Mutating a nanobody against a Caenorhabditis F-box protein

The target is an F-box domain-containing protein from Caenorhabditis: MSDSNSFPFLKLPFLIIQNVVHHMSCTEITELSLCSRRSKRIVQSVRCPEPAYIKIYLHRKNMSIYIMNKDRAQCSFWTVAMRRENDPFKYRVYTIGGVDVRIAKIHECGFQIEAVENPEKPMKLVVDHLKDVFKLPLEVVLMPDKIKDFLRFIPIFPVCKTLLLNGAEAITKEELQYIKDNVVVEYLFDCSIPIN

The starting nanobody, numbered sequentially rather than by an antibody scheme, is: ELQLVESGGGLVQAGGSLTVSCAASGFTFSDYNMHWSRQAPGKERELVATIFVPGFTYYADTVKGRFTISRDNAKNTLYLQMNSLKPEDTAMYYCARSDEGSYYPAYWGQGTQVTVSG

In silico complex, binder last:
């Protein structure tokens, strides 16, 4: 059944579980949520007081996800790295949305997602998971300069609170219209990119 | 060629302050996470601080509250402001750039020596 050396956290009374989760860090809650469907459901039942929003940063050299508190300080961070032969991190496989995702804990507050060819796919799975666990609004920064087929990242944030679309290279009117048709921006859409 | 050149090290009394800097060239500085690490005599290299591309920062517990990492993308320069220095902060301080997309430092400068007396 389970490892006999494991702490049987999920066998505790709900009020004790609630109190424990209430005092856990964002990183600890995230780790617990990835252990099983049951542990995910348990952390979902408890409101976590520190996190306030999820920030997604999409840039050709940096694809990242941040869980942020009210003071705009990061509680945890996620990076995405393409698979490479001599990667020094110890990845574990987690099943998210029925799909296996390789994730390494790279820092006390940080995780790294391993991508093979399409970083947008595992990134979407992780964002969806974090939204389910923390129930937070999304703030998105998209800098499409030199991102091949950047519209492939749009499904990561079909609904977001803010979208900052910024960059030096122009996008087409068709690309802008695709974004407008496929993203519901609830509060602020700031488009500072040239349109051709 | 990728180059990271540290400067500003020196001798300082305990309780004092010092800023070290790192001039970067040979790559698009603003695209990369940047780090400061240090190595004291007889010890392993320790990650001290990181500044991520979006601008937020992380610090080792041993320096949190005393050190501030910053960057000037227009000058391709990384900084570490060190306040309330202790003899334990004596080390060679290295500027580092991460690999593309990765958190961990992959490219290193030659370092600048910081010595805290007292």
């Amino acid at each position: 059944m389970s490892d006999s050396n494991s702490f049987p956290f999920l066998k505790l009374p709900f009020l004790i579980i609630q109190n424990v989760v209430h005092h856990m860090s964002c990183t600890e809650i995230t780790e617990l949520s990835l252990c099983s469907r049951r542990s995910k459901r348990i952390v979902q039942s408890v409101r976590c007081p520190e996190p306030a929003y999820i920030k997604i940063y999409l840039h050709r050299k940096n694809m990242s996800i941040y869980i942020m508190n009210k003071d705009r300080a990061q509680c945890s961070f996620w990076t995405v790295a393409m698979r490479r032969e001599n990667d020094p991190f110890k990845y574990r496989v987690y099943t998210i949305g029925g799909v296996d995702v390789r994730i390494a804990k790279i820092h006390e507050c940080g995780f790294q997602i391993e991508a093979v060819e399409n970083p947008e796919k595992p990134m979407k799975l992780v964002v969806d998971h974090l939204k389910d666990v923390f129930k937070l609004p999304l703030e998105v920064v998209l800098m499409p300069d030199k991102i091949k087929d950047f519209l492939r990242f749009i499904p990561i944030f079909p609904v977001c609170k803010t979208l900052l679309l910024n960059g030096a290279e122009a996008i087409t009117k068709e690309e802008l219209q695709y974004i407008k048709d496929n993203v519901v921006v609830e509060y602020l859409f700031d488009c500072s990119i040239p349109i051709n | 060629e990728l180059q990271l050149v540290e400067s500003g090290g020196g001798l300082v009394q305990a309780g004092g302050s010092l800023t070290v800097s790192c001039a970067a060239s040979g790559f698009t500085f603003s695209d990369y996470n940047m780090h400061w690490s240090r190595q004291a005599p007889g010890k392993e290299r320790e990650l001290v601080a990181t500044i991520f591309v979006p601008g937020f920062t992380y610090y080792a517990d041993t320096v949190k509250g005393r050190f501030t990492i910053s960057r000037d993308n227009a000058k391709n320069t990384l900084y570490l402001q060190m306040n309330s220095l202790k003899p334990e902060d004596t080390a060679m301080y290295y500027c580092a750039r991460s690999d593309e997309g990765s958190y961990y430092p992959a490219y290193w400068g030659q370092g600048t020596q910081v010595t805290v007396s007292g």

All structures and outcomes are computed, not measured, with each effect drawn from a comparison of predicted interfaces.

1. The starting nanobody is the first baseline. V53→E changes a CDR2 valine that rests against the target's Y57 and N62. Once it is in the sequence, predicted affinity is lower. The model finds no reliable placement for the variant, perhaps because a charged carboxylate is costly to shield from water where a small nonpolar group sat.

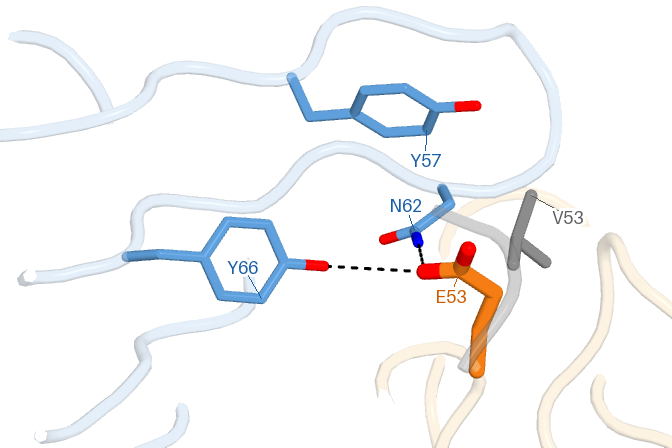
V53→E beside target Y57, N62 and Y66, with the old side chain in gray, the new one in orange and target residues in blue. Here and below, any dashes link polar atoms that lie close in one sampled model; some don't hold up in repeat predictions, and the text doesn't count them.

2. F56→Q replaces a CDR2 ring that lies against target Y66 and Q74. The prediction: a worse binder. The new contacts are uncertain, but glutamine probably cannot match the broad nonpolar face that phenylalanine offers Y66.

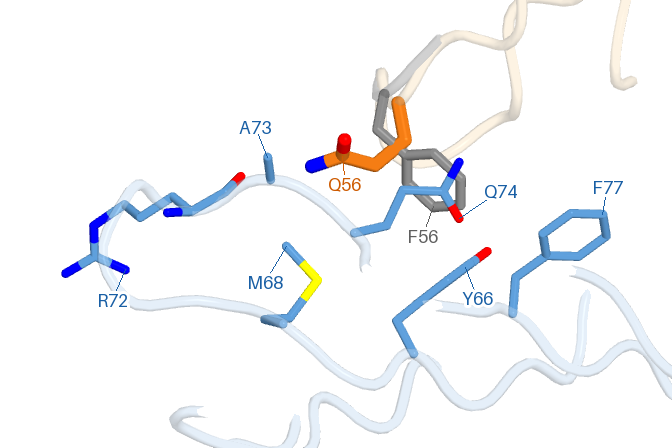
F56→Q, laid onto the baseline pose, near target Y66, M68, Q74 and F77.

3. G101→R adds a side chain in CDR3, where glycine only grazes target K61, T79 and V80. It is expected to weaken binding. No dependable complex emerges. Arginine may crowd the loop, and it brings positive charge near target K61 and R84.

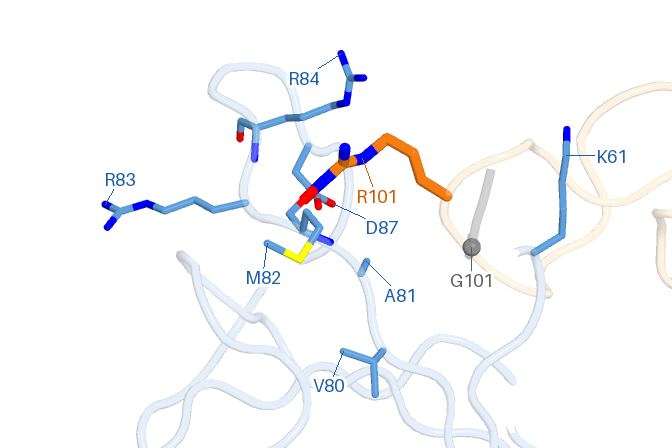
G101→R with target K61, V80, M82 and R84.

4. G101→Y puts an uncharged ring at the same glycine, beside target K61, T79 and V80. For this variant, modelled binding is lower, and its placement is unclear. Charge alone therefore seems not to be the issue: the loop may need glycine's small size or backbone freedom.

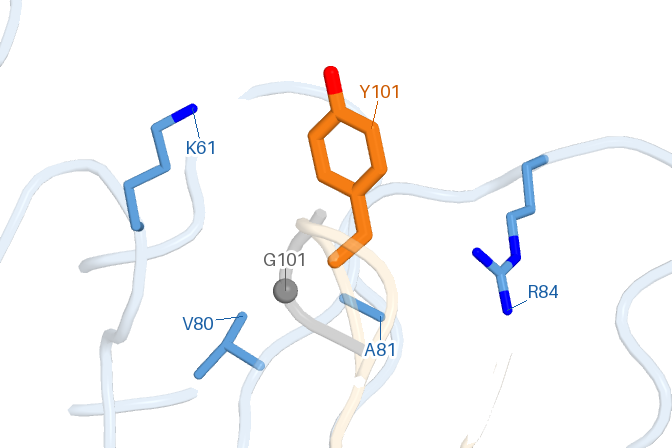
G101→Y with target K61, V80, A81 and R84.

5. F56→T puts a short, branched, polar residue where the ring meets target Y66 and Q74. Modelled against the target, the variant shows a loss in affinity, with no settled binding geometry. As with glutamine, lost aromatic packing is the likely cause.

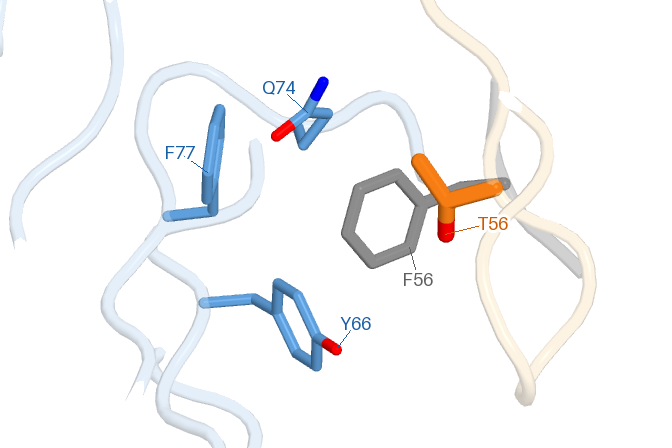
F56→T, superimposed on the baseline pose, near target Y66, Q74 and F77.

6. Y58→R swaps a CDR2 tyrosine that leans on target H107. The computed verdict is reduced binding. Where the arginine ends up is uncertain, but a long, positively charged chain may be a poor partner for the surface around this histidine.

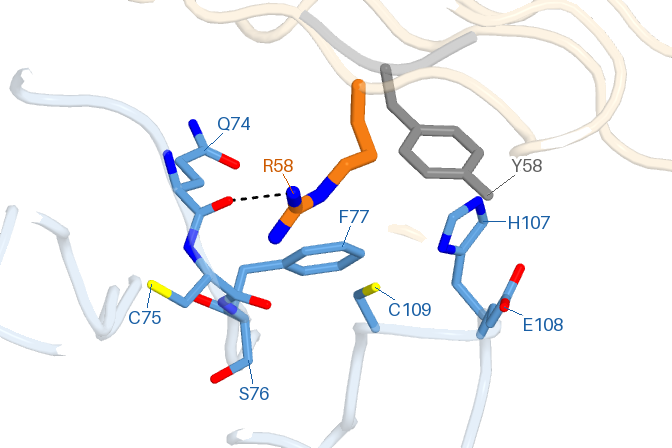
Y58→R among target Q74, F77, H107 and E108.

7. G101→K gives a flexible, positive side chain to the glycine that skims target K61, T79 and V80. With lysine in place, predicted affinity falls, and the complex is poorly defined. Arginine, tyrosine and lysine all add bulk and restrict the backbone, either of which could explain their shared result.

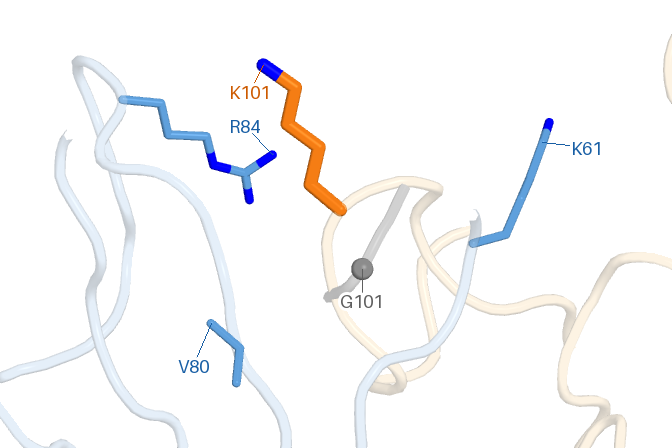
G101→K with target K61, V80 and R84.

8. D31→L alters a CDR1 aspartate that hydrogen-bonds to target H59, sits against H59 and K61, and forms a salt bridge with R60. The modelled result: a weaker binder, with no trustworthy placement. Leucine is similar in shape but can supply neither polar interaction, which probably matters on this basic patch.

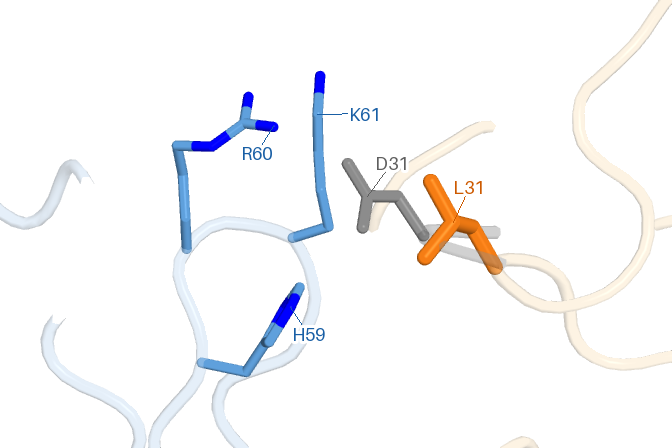
D31→L beside target H59, R60 and K61.

9. N33→D turns a CDR1 amide, hydrogen-bonded to target N62, into a carboxylate. It is expected to reduce binding. The new contacts cannot be read reliably. Aspartate keeps the shape but gains a charge and loses the side chain's hydrogen-bond donor, so a neutral amide may suit N62 better.

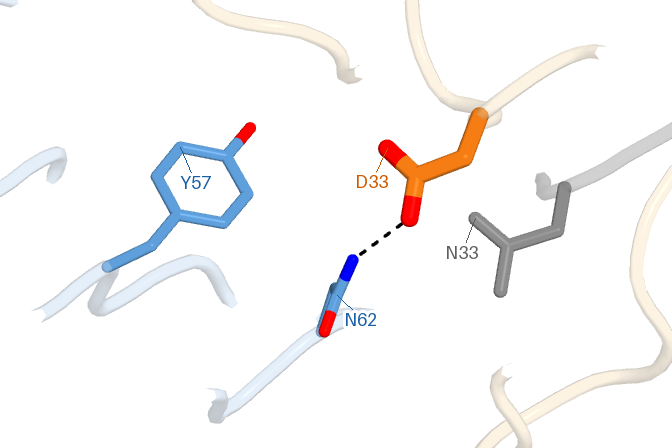
N33→D beside target Y57 and N62.

10. V53→Q places a neutral polar chain where valine meets target Y57 and N62. For this mutation, predicted binding is lower, and the nanobody has no clear position on the target. Glutamine and glutamate are both longer and more polar than valine, suggesting a preference for something compact and nonpolar.

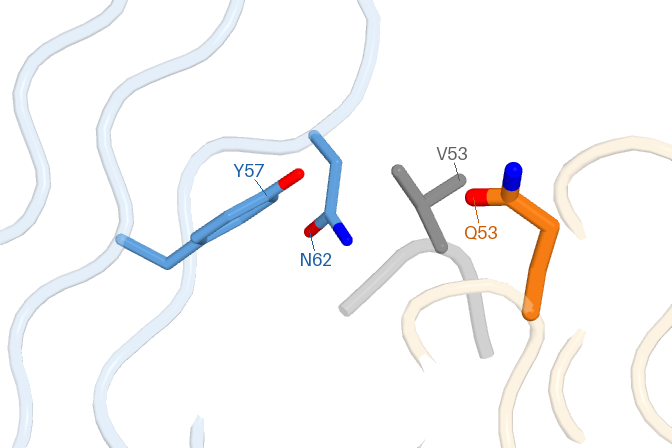
V53→Q beside target Y57 and N62.

11. D31→Q puts an amide in place of the aspartate that engages target H59, R60 and K61. Assessed against the target, the variant shows a predicted loss in affinity and an uncertain geometry. Glutamine can still form hydrogen bonds, but like leucine it is uncharged, which points to the salt bridge with R60 as the valuable feature.

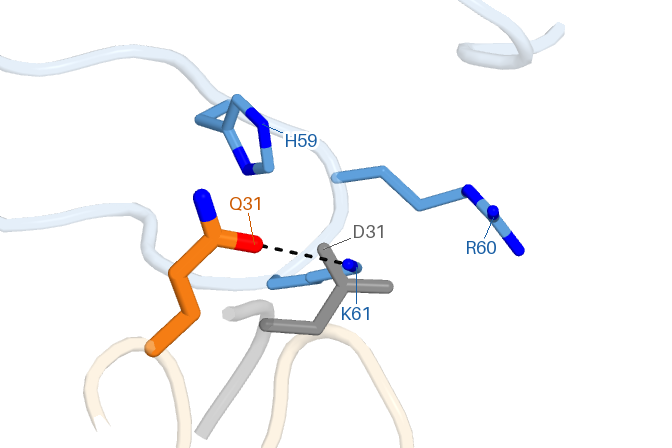
D31→Q beside target H59, R60 and K61.

12. F52→M exchanges a CDR2 ring, resting on target F77, for a flexible nonpolar chain. The computed verdict is greatly improved binding, and this variant replaces the starting nanobody as the baseline. Methionine only brushes target Y66, F77 and T79. Elsewhere, binder Y58 gains contact with target Q74, while binder D31 loses its hydrogen bond and packing with target H59. These contacts do not explain so large a gain, though a more pliable side chain may let CDR2 settle better.

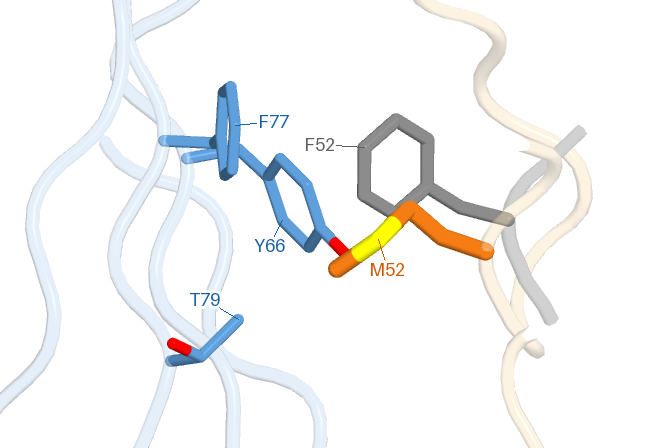
F52→M with target Y66, F77 and T79.

13. Y103→H changes a CDR3 tyrosine that nestles among target F77, F89, I106 and H107, its backbone hydrogen-bonded to Q112. Once histidine is there, predicted affinity is far lower, and the model cannot place the nanobody with confidence. The smaller, more polar ring probably fills this largely hydrophobic site poorly.

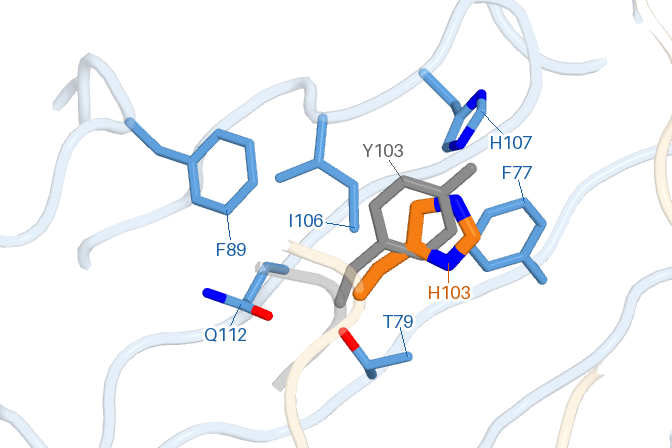
Y103→H among target F77, F89, I106, H107 and Q112.

14. E100→D shortens a CDR3 glutamate that lies along target K61 and forms a salt bridge with it. The prediction: a better binder, so the mutation joins F52→M in the baseline. Aspartate instead hydrogen-bonds to the backbone of target M82 and pairs with R84. The shorter chain appears to hold the same charge nearer better partners.

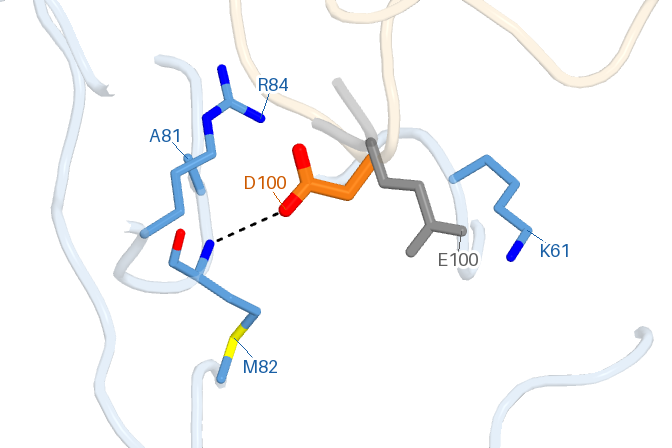
E100→D with target K61, M82 and R84.

15. Y32→S removes a CDR1 ring that touches target K61. It is expected to leave binding about as is, and it is not carried forward. Serine makes no lasting contact with the target, and binder D100 loses its salt bridge to target R84. Neither that bridge nor the ring's contact seems essential.

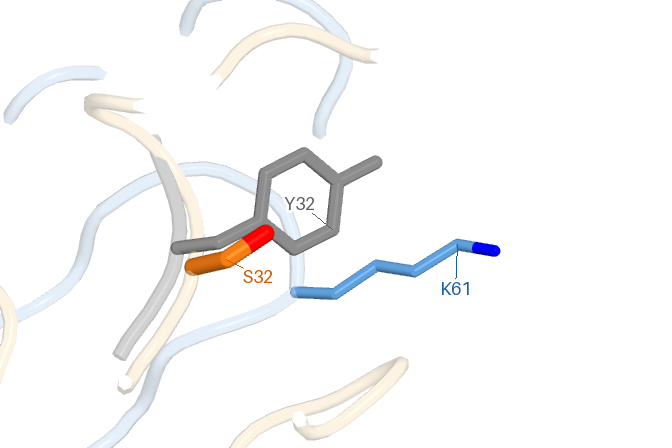
Y32→S beside target K61.

16. P54→W replaces a CDR2 proline seated against target Y57 and Y66. For this variant, modelled binding is much lower, with no credible arrangement of the complex. Tryptophan may be too large to fit against the tyrosines, and the loop also loses the rigidity that proline provides.

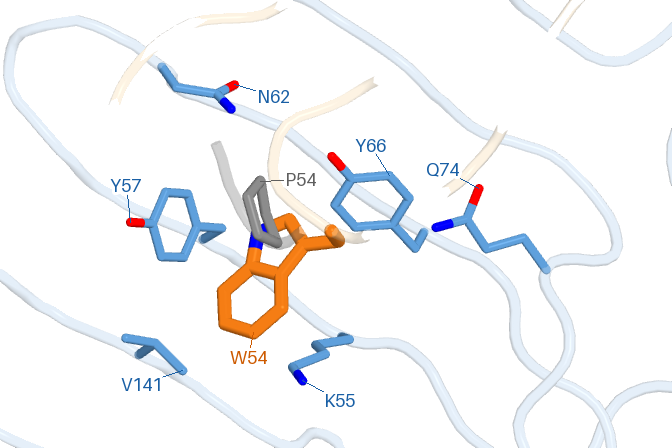
P54→W near target K55, Y57, N62 and Y66.

17. Y58→A trims a tyrosine that now contacts target Q74, F77 and H107 and hydrogen-bonds to Q74. Modelled against the target, the variant shows a gain in affinity and becomes the baseline. Alanine still reaches F77 and H107. Binder M52 now sits firmly against target Y66 and F77, and binder F56 gains contact with target K55. Removing bulk, which arginine did not do, seems to let the neighbours fit more closely.

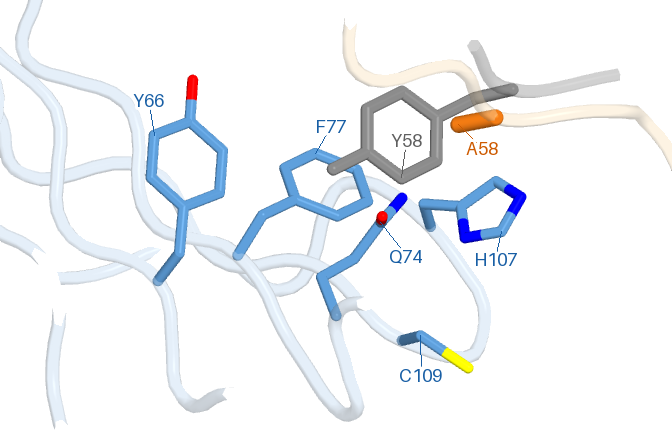
Y58→A among target Y66, Q74, F77 and H107.

18. V53→E is applied to this baseline, where valine still rests on target Y57 and N62. The computed verdict is reduced binding, so valine stays. E53 makes a backbone hydrogen bond to target Y66, but valine's contacts are gone, and binder M52 and P54 both lose their packing on Y66. The longer, polar residue probably disturbs the fit of the surrounding loop.

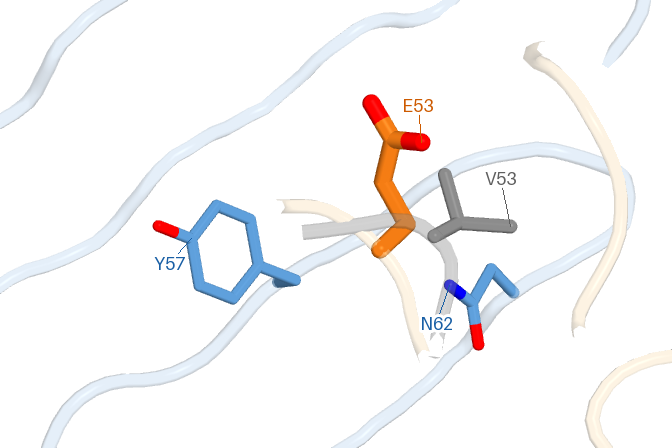
V53→E beside target Y57 and N62.

The best design, F52→M + Y58→A + E100→D, is predicted to bind far better than the starting nanobody: ELQLVESGGGLVQAGGSLTVSCAASGFTFSDYNMHWSRQAPGKERELVATIMVPGFTAYADTVKGRFTISRDNAKNTLYLQMNSLKPEDTAMYYCARSDDGSYYPAYWGQGTQVTVSG

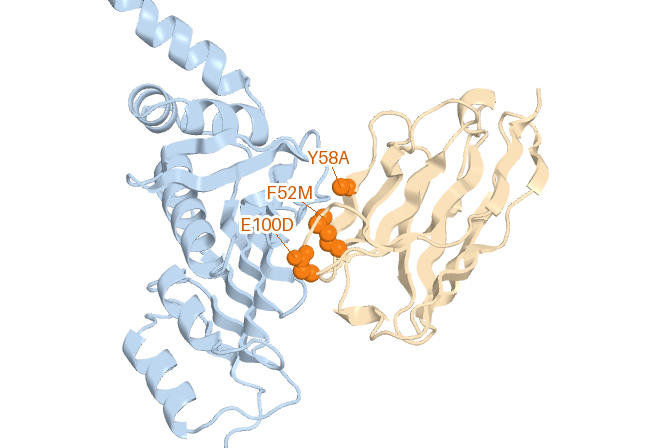
The whole final complex, with the target in pale blue, the binder in pale orange and the side chains of M52, A58 and D100 as orange spheres.

Against this target, the predictions favor a closely fitting, mostly nonpolar CDR2 over the target's aromatic Y57, Y66 and F77. In the binder, that means a flexible methionine at 52, a compact valine at 53, proline at 54, an aromatic ring at 56 and a small alanine at 58. In CDR3, they favor a large ring at 103, where tyrosine meets target F77, F89, I106 and H107.

Around the target's polar and basic residues, the predictions favor short, complementary side chains. Binder D31 pairs with target R60, binder N33 offers a neutral amide to target N62, and binder D100 reaches the backbone of target M82. Binder position 101 fares best as glycine, whose backbone hydrogen-bonds to that of target K61 in the final model. The ring at binder position 32 appears optional.

The changes to avoid in the binder, by these predictions, are added bulk at 54 or 101, long polar chains at 53, polar replacements at 56, arginine at 58, histidine at 103, and removing the negative charge at 31 or adding one at 33.